A binder for this site on the PapB/FocB family fimbrial expression transcriptional regulator of Escherichia coli faced a mixed chemical problem. Arginines and lysines shared the surface with leucines, tyrosines and a methionine, so the binder had to accommodate positive charge and cover greasy patches without stranding polar groups away from water. Every structure and outcome here was computed from modelled interfaces, and none was measured.

The target sequence was: MDIQNRNKTYLNLLTSKHSMIYLSRGGVGHDHFWLLTELTSIRSEKMIRALYDYFVSGYLRSEICDMHGVSQSNLSLSIKKIQHTYKIVKALEHLN

The starting design, an 80-residue minibinder, was: MSLEEAIRRAEEVAKRLPEDSDPRDFLDFMLDSVKEDAKRLEELAEAGGLDDPEERRLVEEFLRSELEKLRRTMERIIGQ

Co-folded model of the target and the binder:
């Protein structure tokens, strides 16, 4: 594949990624969450439990910080990593 | 309106949404996503990876349009 075709494919991928790809708080299934987490570099058991409470159980970020003793900045960054991973998974599905 | 102005307008709406709320989290994430894609598009253009200037414009217009639709939705959620 030449450089022009590769760049065109990439631009098409960028456009498809903005179809409102997003994981709602509390809207992620148990198995779906674990698969997404496996694709990230997140390995802290405390942070993974915190993310589960956000994505699967549906607790607010402030509640999670109180329950698990994680900082809001670290929790927000980790939520963003999971959201980004989901965007990539959806983009890969579009290519197939 | 430019993609930069659309980003600025959406950021102002985001500040008006309650912290620790689902609409705020959603708009903040979409803003970050649009900014990352815009930066990547600029990097690709600077590296000589765009063969057609029209293609850059179309992607930027798509990002602008989607963000403006989201901004308007969030303003309605904030209410009267």

Its second helix lay along the target, supported by the flanking loops and third helix. A script chose each round's mutations and applied them to the working design, the best one so far.

The first round changed phenylalanine 26 to leucine and glutamate 36 to lysine. The predicted binding verdict: worsened. In the second helix, Phe26 had rested against the target's Met20 and Tyr22, whereas leucine reached only Tyr22. Glu36 had grazed the target's His84, and lysine found no stable partner. Either reduced coverage or added positive charge could have been responsible.

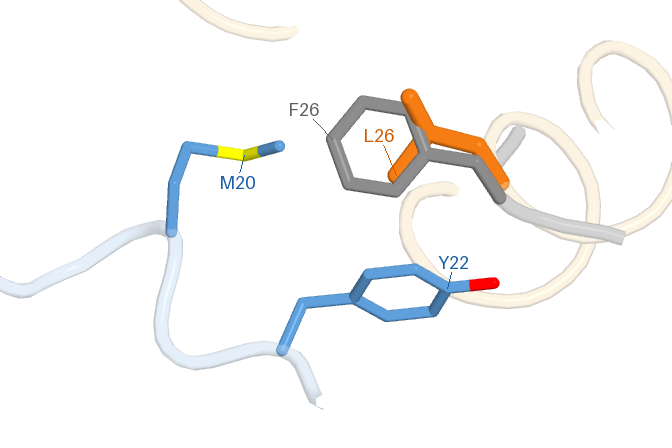
Phenylalanine 26 to leucine beside target Met20 and Tyr22, with the old side chain gray, the new one orange and target residues blue. In every panel, a dashed line is a polar contact in that particular model; the text follows the consensus of the predictions, so the two can differ.

The aspartate 25 to glutamate variant was compared with the working design, still the starting sequence, and its predicted binding was judged worse. From the second helix, Asp25 had hydrogen-bonded to the target's Tyr54 and formed a salt bridge with its Arg61. The variant could not be placed reliably, but since the charge was unchanged, the extra methylene was the likely problem.

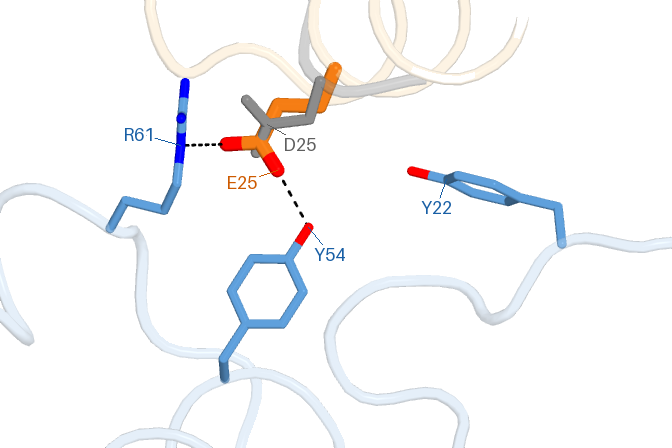
Aspartate 25 to glutamate, with target Tyr22, Tyr54 and Arg61.

According to the prediction, changing glutamate 19 to tyrosine and aspartate 37 to glycine made the binder better at holding the target. Loop residue Glu19 had lacked a lasting partner; tyrosine lay against the target's Arg61 and Gln72 and hydrogen-bonded to both. Glycine gave up Asp37's contacts with target Leu14 and His18, perhaps usefully removing a charge from beside a leucine. The binder shifted, and both mutations were kept, with the credit undivided.

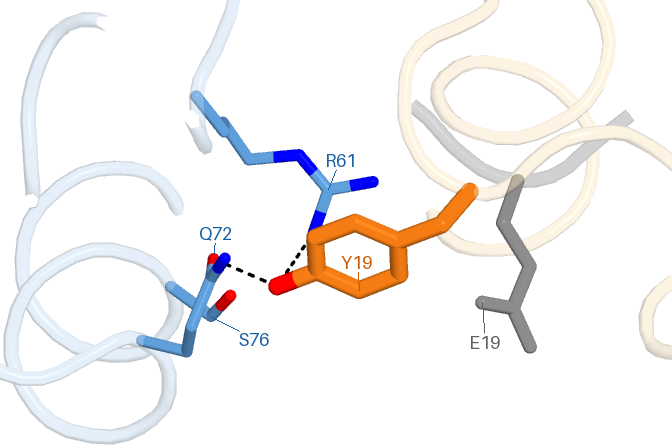
Glutamate 19 to tyrosine, with target Arg61, Gln72 and Ser76.

With aspartate 20 to threonine and aspartate 51 to asparagine, both in loops, predicted affinity fell steeply, and no dependable pose emerged. Asp20 had accepted hydrogen bonds from the backbone of target Arg61 and Ser62 and from the serine itself, a job well suited to a carboxylate. Asp51 had no regular partner, making position 20 the likelier cause.

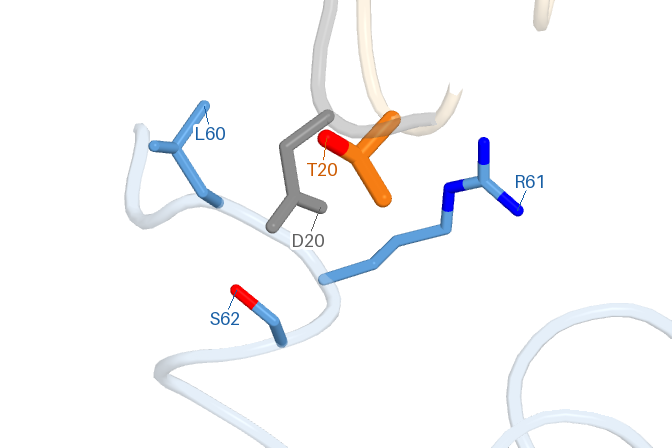
Aspartate 20 to threonine, laid onto the earlier design's pose, with target Leu60, Arg61 and Ser62.

After arginine 40 to threonine and lysine 69 to methionine, engagement with the target likely faded. Arg40 had only brushed the target's Asn7, while threonine met its Tyr10. In the third helix, methionine touched target Met20 as lysine had. These local contacts did not explain the decline, although the binder's Tyr19 lost a hydrogen bond to target Arg61.

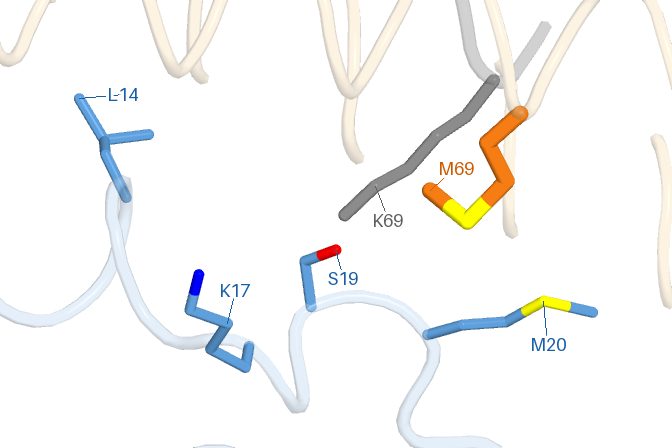
Lysine 69 to methionine, with target Leu14, Lys17, Ser19 and Met20.

For serine 33 to aspartate, the computed verdict on binding was an improvement. Midway along the second helix, serine had hardly reached the target's Lys87. Aspartate formed a salt bridge with it, hydrogen-bonded to target Tyr22 and touched Leu14 as the pose adjusted. Pairing with the lysine's charge plausibly drove the gain, and this lone mutation joined the working design.

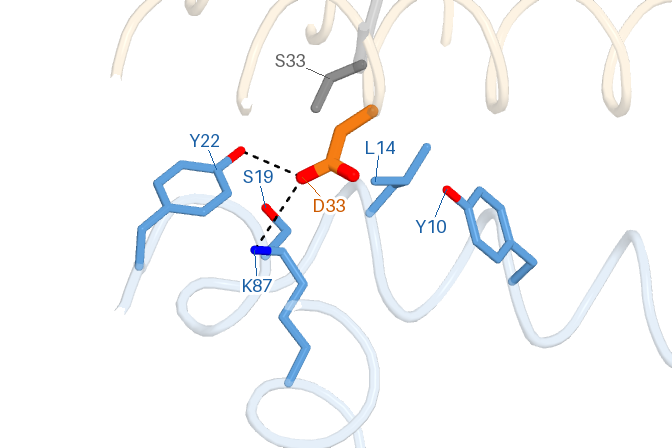
Serine 33 to aspartate, with target Leu14, Tyr22 and Lys87 among the residues drawn.

A variant carrying tyrosine 19 to glutamate and phenylalanine 62 to tyrosine was assessed next, and its predicted binding was judged worse. Tyr62, in the third helix, kept phenylalanine's contact with target Thr15 and added a hydrogen bond to Ser19. Glutamate, however, surrendered Tyr19's hold on target Arg61 and Gln72. A negative charge near that arginine seemed a poor substitute for a ring lying against it.

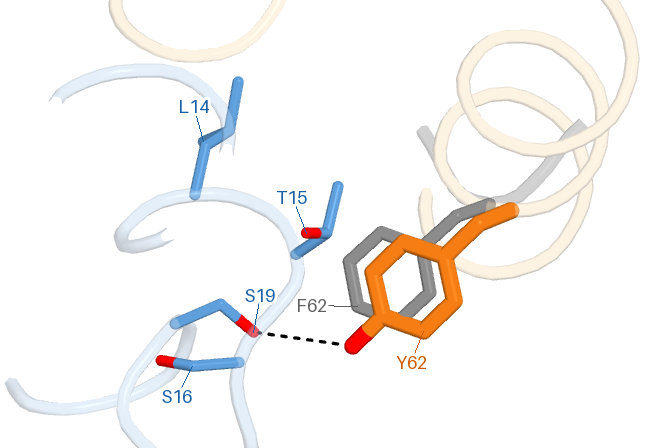
Phenylalanine 62 to tyrosine, with target Leu14, Thr15, Ser16 and Ser19.

Glutamate 43 to asparagine together with isoleucine 78 to glutamate was predicted to make the binder better at holding the target. The mutated residues' contacts did not show why: asparagine gave up Glu43's hydrogen bond to target Asn7, and position 78 remained outside the interface. Elsewhere, the binder's Phe26 gained contact with target Met20, and its Leu58 with target Lys8. Both mutations were carried forward.

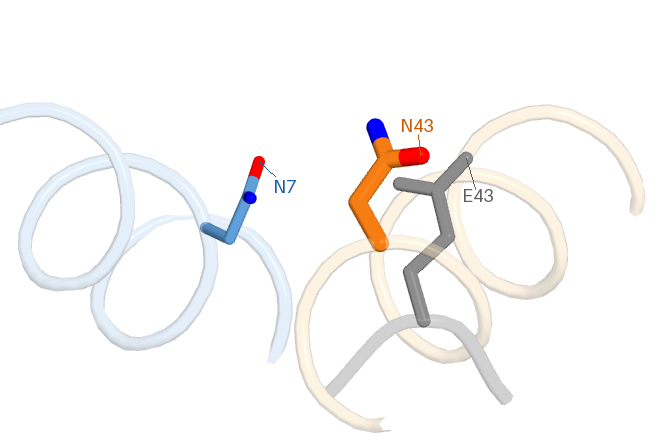
Glutamate 43 to asparagine, with target Asn7.

With alanine 47 to glutamate and leucine 58 to glutamine, modelled affinity fell. Ala47, late in the second helix, had nestled against the target's Gln4, which glutamate only skimmed. Leu58, in the third helix, had packed against target Lys8 and Leu11, while glutamine held neither. Both changes traded nonpolar contact for a polar group, and either could have hurt.

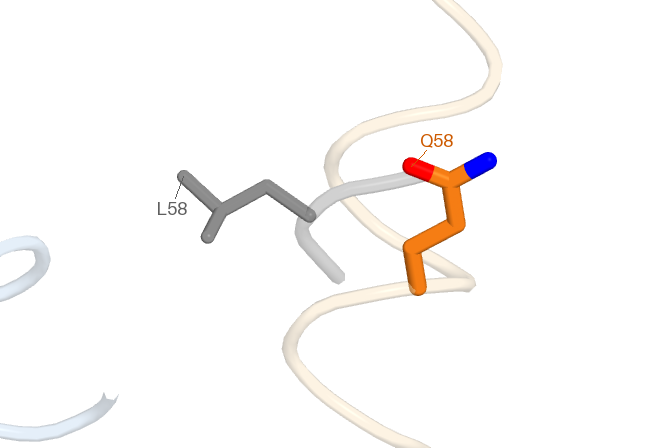
Leucine 58 to glutamine, with the old binder laid onto the new pose and no target residue near enough to draw.

The aspartate 22 to asparagine variant's engagement with the target likely faded sharply. Early in the second helix, Asp22 had formed a salt bridge with the target's Arg25, which asparagine scarcely touched. Because the two side chains were almost the same shape and nothing else was mutated, this round pointed strongly to the charge itself.

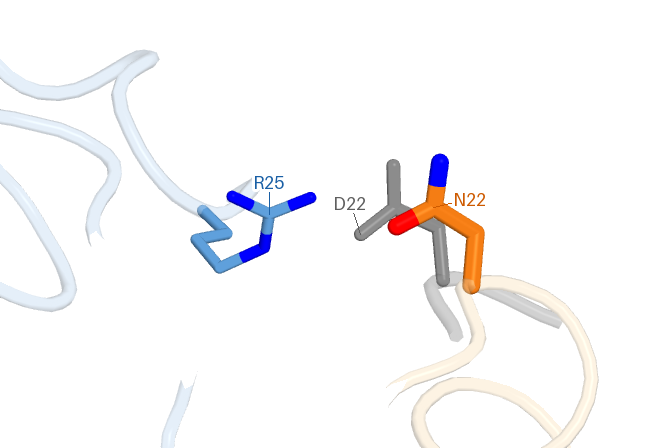
Aspartate 22 to asparagine, with target Arg25.

The next round combined tyrosine 19 to leucine, aspartate 22 to proline and leucine 58 to lysine. The predicted binding verdict: greatly worsened. No trustworthy pose was available to show new contacts. The mutations removed the ring beside target Arg61, the acid facing Arg25 and the leucine against Lys8 and Leu11, though losing Asp22 might alone have sufficed.

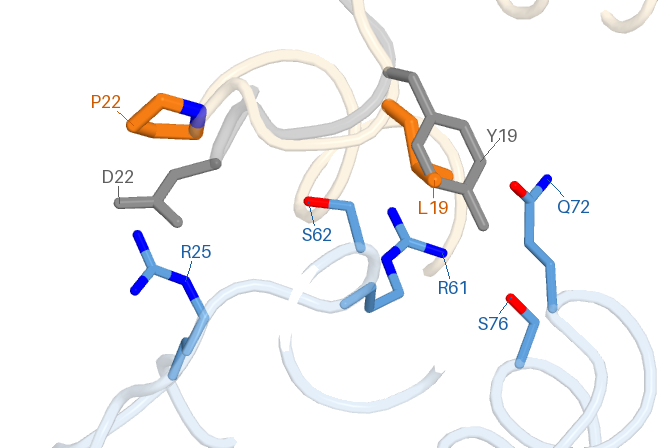
Tyrosine 19 to leucine and aspartate 22 to proline, with target Arg25, Arg61, Ser62, Gln72 and Ser76.

Aspartate 25 to glutamine, leucine 44 to arginine and lysine 69 to asparagine were weighed together against the working design, and predicted binding was judged far worse. Glutamine kept the hydrogen bond to target Tyr54 but lost the salt bridge to Arg61. Arginine abandoned Leu44's contacts with target Gln4 and Lys8 for Asn7. Asparagine traded Lys69's contacts with target Leu14, Ser19 and Met20 for a hydrogen bond to the His18 backbone. The pose moved, and blame could not be apportioned.

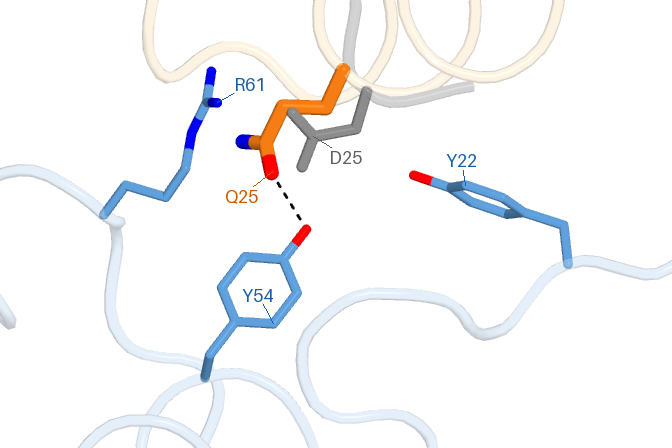
Aspartate 25 to glutamine, with target Tyr22, Tyr54 and Arg61.

According to the prediction, aspartate 20 to glutamate with aspartate 32 to serine left the binder much worse at holding the target. Glu20 preserved the hydrogen bonds to target Arg61 and Ser62, and Ser32, like aspartate, touched target Lys80. Yet the binder's Tyr19 lost its packing on Arg61, and its Asp22 lost the bridge to Arg25. The longer acid may have displaced the loop, although it was not tested alone.

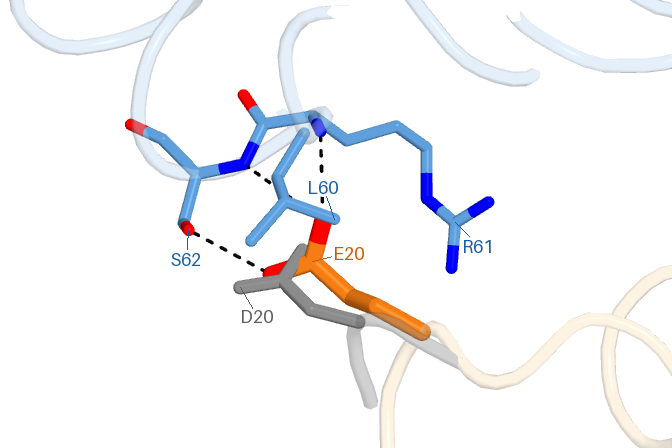
Aspartate 20 to glutamate, with target Leu60, Arg61 and Ser62.

With phenylalanine 29 to valine, predicted affinity stayed about where it was. Valine, in the second helix, retained contact with target Tyr22 and Gln83 but no longer reached Ile79. The binder's Asp33 let go of Tyr22, while its Phe26 gained a backbone hydrogen bond to that residue. The large ring appeared dispensable, but the mutation was not adopted.

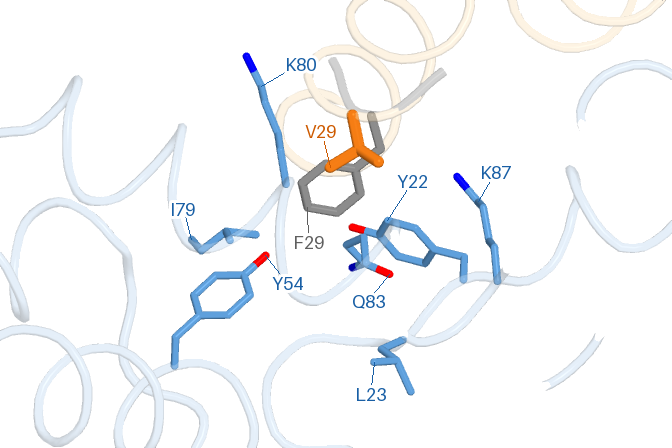
Phenylalanine 29 to valine, with target Tyr22, Ile79 and Gln83 among the residues drawn.

After aspartate 28 to asparagine, aspartate 32 to glutamate and glutamate 61 to serine, engagement likely faded markedly. Asn28 lost aspartate's faint contact with target Arg61 and Lys80, while the binder's position 61 stayed marginal beside target Thr15. Glu32 actually gained a salt bridge to Lys80. The contacts offered no clear explanation, though removing two acids may have weakened attraction to this basic surface.

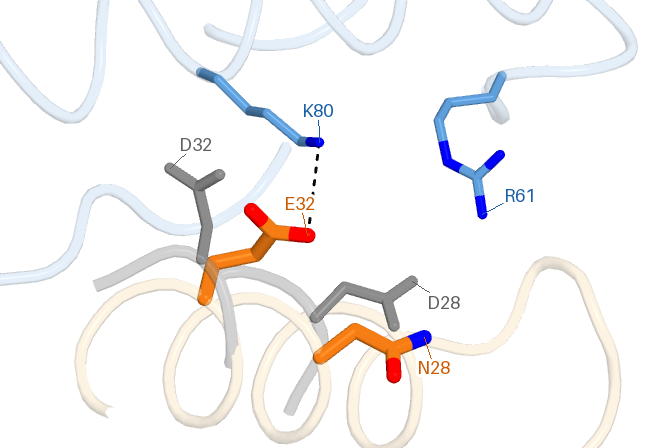
Aspartate 32 to glutamate and aspartate 28 to asparagine, with target Arg61 and Lys80.

For glycine 37 to tryptophan with arginine 72 to tryptophan, the computed verdict was weaker binding. Gly37 had sat just within reach of target Tyr10, Leu11 and Leu14. Trp37 pressed on Leu14, while Trp72 lost arginine's slight contact with target Met20. The pose shifted and neighboring contacts disappeared, suggesting that bulk at position 37 wedged the surfaces apart.

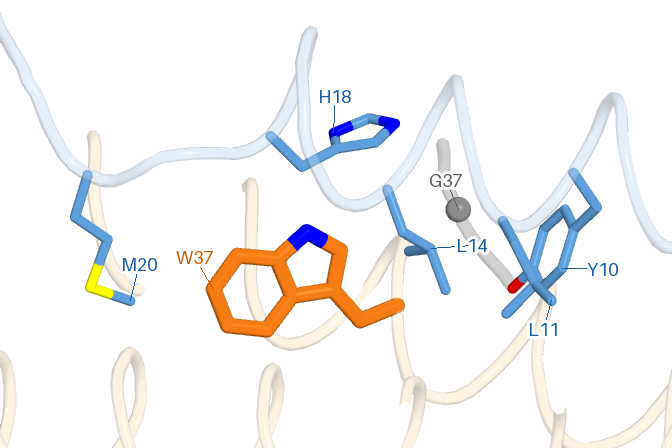
Glycine 37 to tryptophan, with target Tyr10, Leu11, Leu14, His18 and Met20.

The variant with leucine 58 to lysine and glutamate 66 to aspartate was evaluated next, and its predicted binding was judged far worse. Lysine lost Leu58's packing against target Lys8 and Leu11, and may have been repelled by the former. Position 66 merely exchanged a glancing contact with target Leu14 for one with Met20 as the binder shifted.

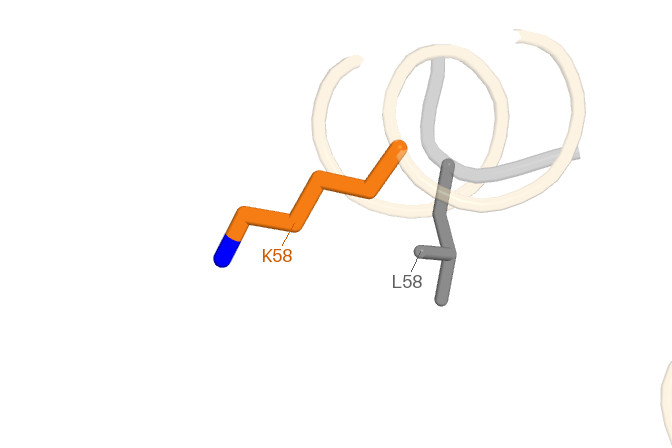
Leucine 58 to lysine, with the old binder laid onto the new pose and no target residue close enough to show.

Leucine 58 to histidine was predicted to make the binder worse at holding the target. Like glutamine and lysine, histidine failed to maintain contact with target Lys8 and Leu11. This time the mutation stood alone, supporting the inference that nonpolar packing there mattered in this working design.

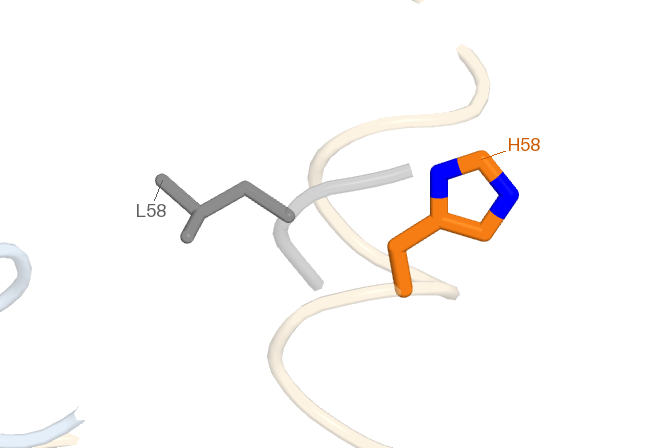
Leucine 58 to histidine, with the old binder laid onto the new pose and no target residue within drawing range.

With phenylalanine 26 to tyrosine, phenylalanine 29 to valine and phenylalanine 62 to threonine, predicted affinity rose. Tyr26 left target Met20 but stayed against Tyr22 and gained a backbone hydrogen bond to it. Val29 again met target Tyr22 and Gln83, and Thr62 touched target Thr15 instead of Leu11 and Leu14. The binder's Asp51 also formed a salt bridge with target Lys8. Valine alone had been neutral, so the gain probably required at least one of the other mutations. All three were kept.

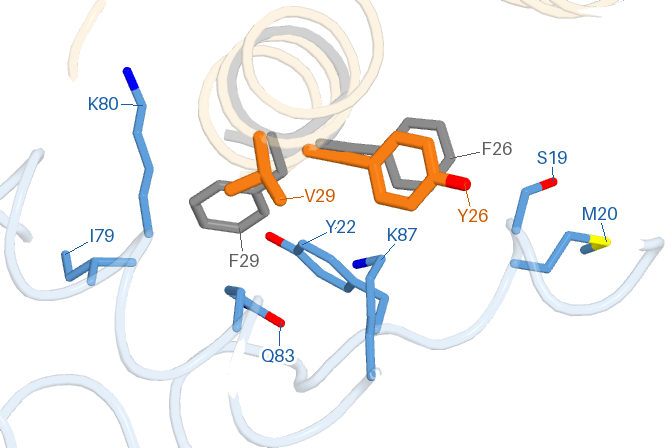
Phenylalanine 29 to valine and phenylalanine 26 to tyrosine, with target Met20, Tyr22, Ile79 and Gln83 among the residues drawn.

That round produced the best design overall, with a confidently modelled interface and far better predicted binding than the start. Its sequence was: MSLEEAIRRAEEVAKRLPYDSDPRDYLDVMLDDVKEGAKRLENLAEAGGLDDPEERRLVEETLRSELEKLRRTMERIEGQ

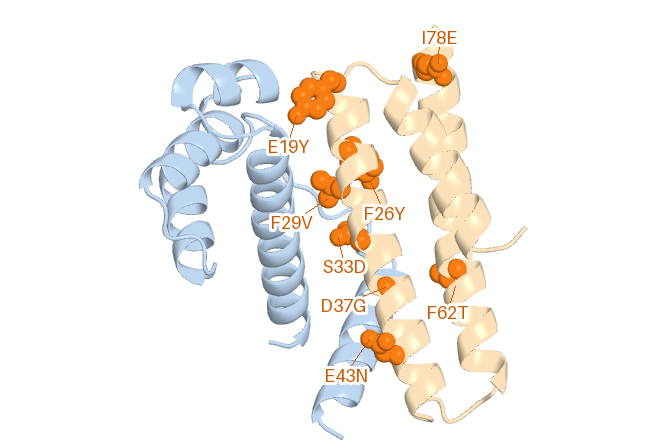
The final complex, with the target pale blue, the binder pale orange and side chains differing from the start as orange spheres.

Above all, the predictions favored precisely placed aspartates on the binder: Asp22 facing target Arg25, Asp25 between target Tyr54 and Arg61, and Asp33 facing target Lys87. Asp20 at the backbone of target Arg61 and Ser62, and Tyr19 against target Arg61 and Gln72, also appeared important, though neither was changed in isolation.

Around these, the predictions favored an aromatic residue at binder position 26 and a hydrophobic one, as small as valine, at 29, both against target Tyr22. Glycine at 37 seemed to leave useful room near target Leu14. Leucine at 58 outperformed each polar replacement, although it was no longer among the final model's steady contacts.

The changes to avoid, on this computed evidence, were neutralizing or lengthening the anchoring aspartates, crowding position 37 and making position 58 polar. Nor was every charge pair worth pursuing: a salt bridge from binder position 32 to target Lys80 repeatedly appeared in variants predicted to bind less well.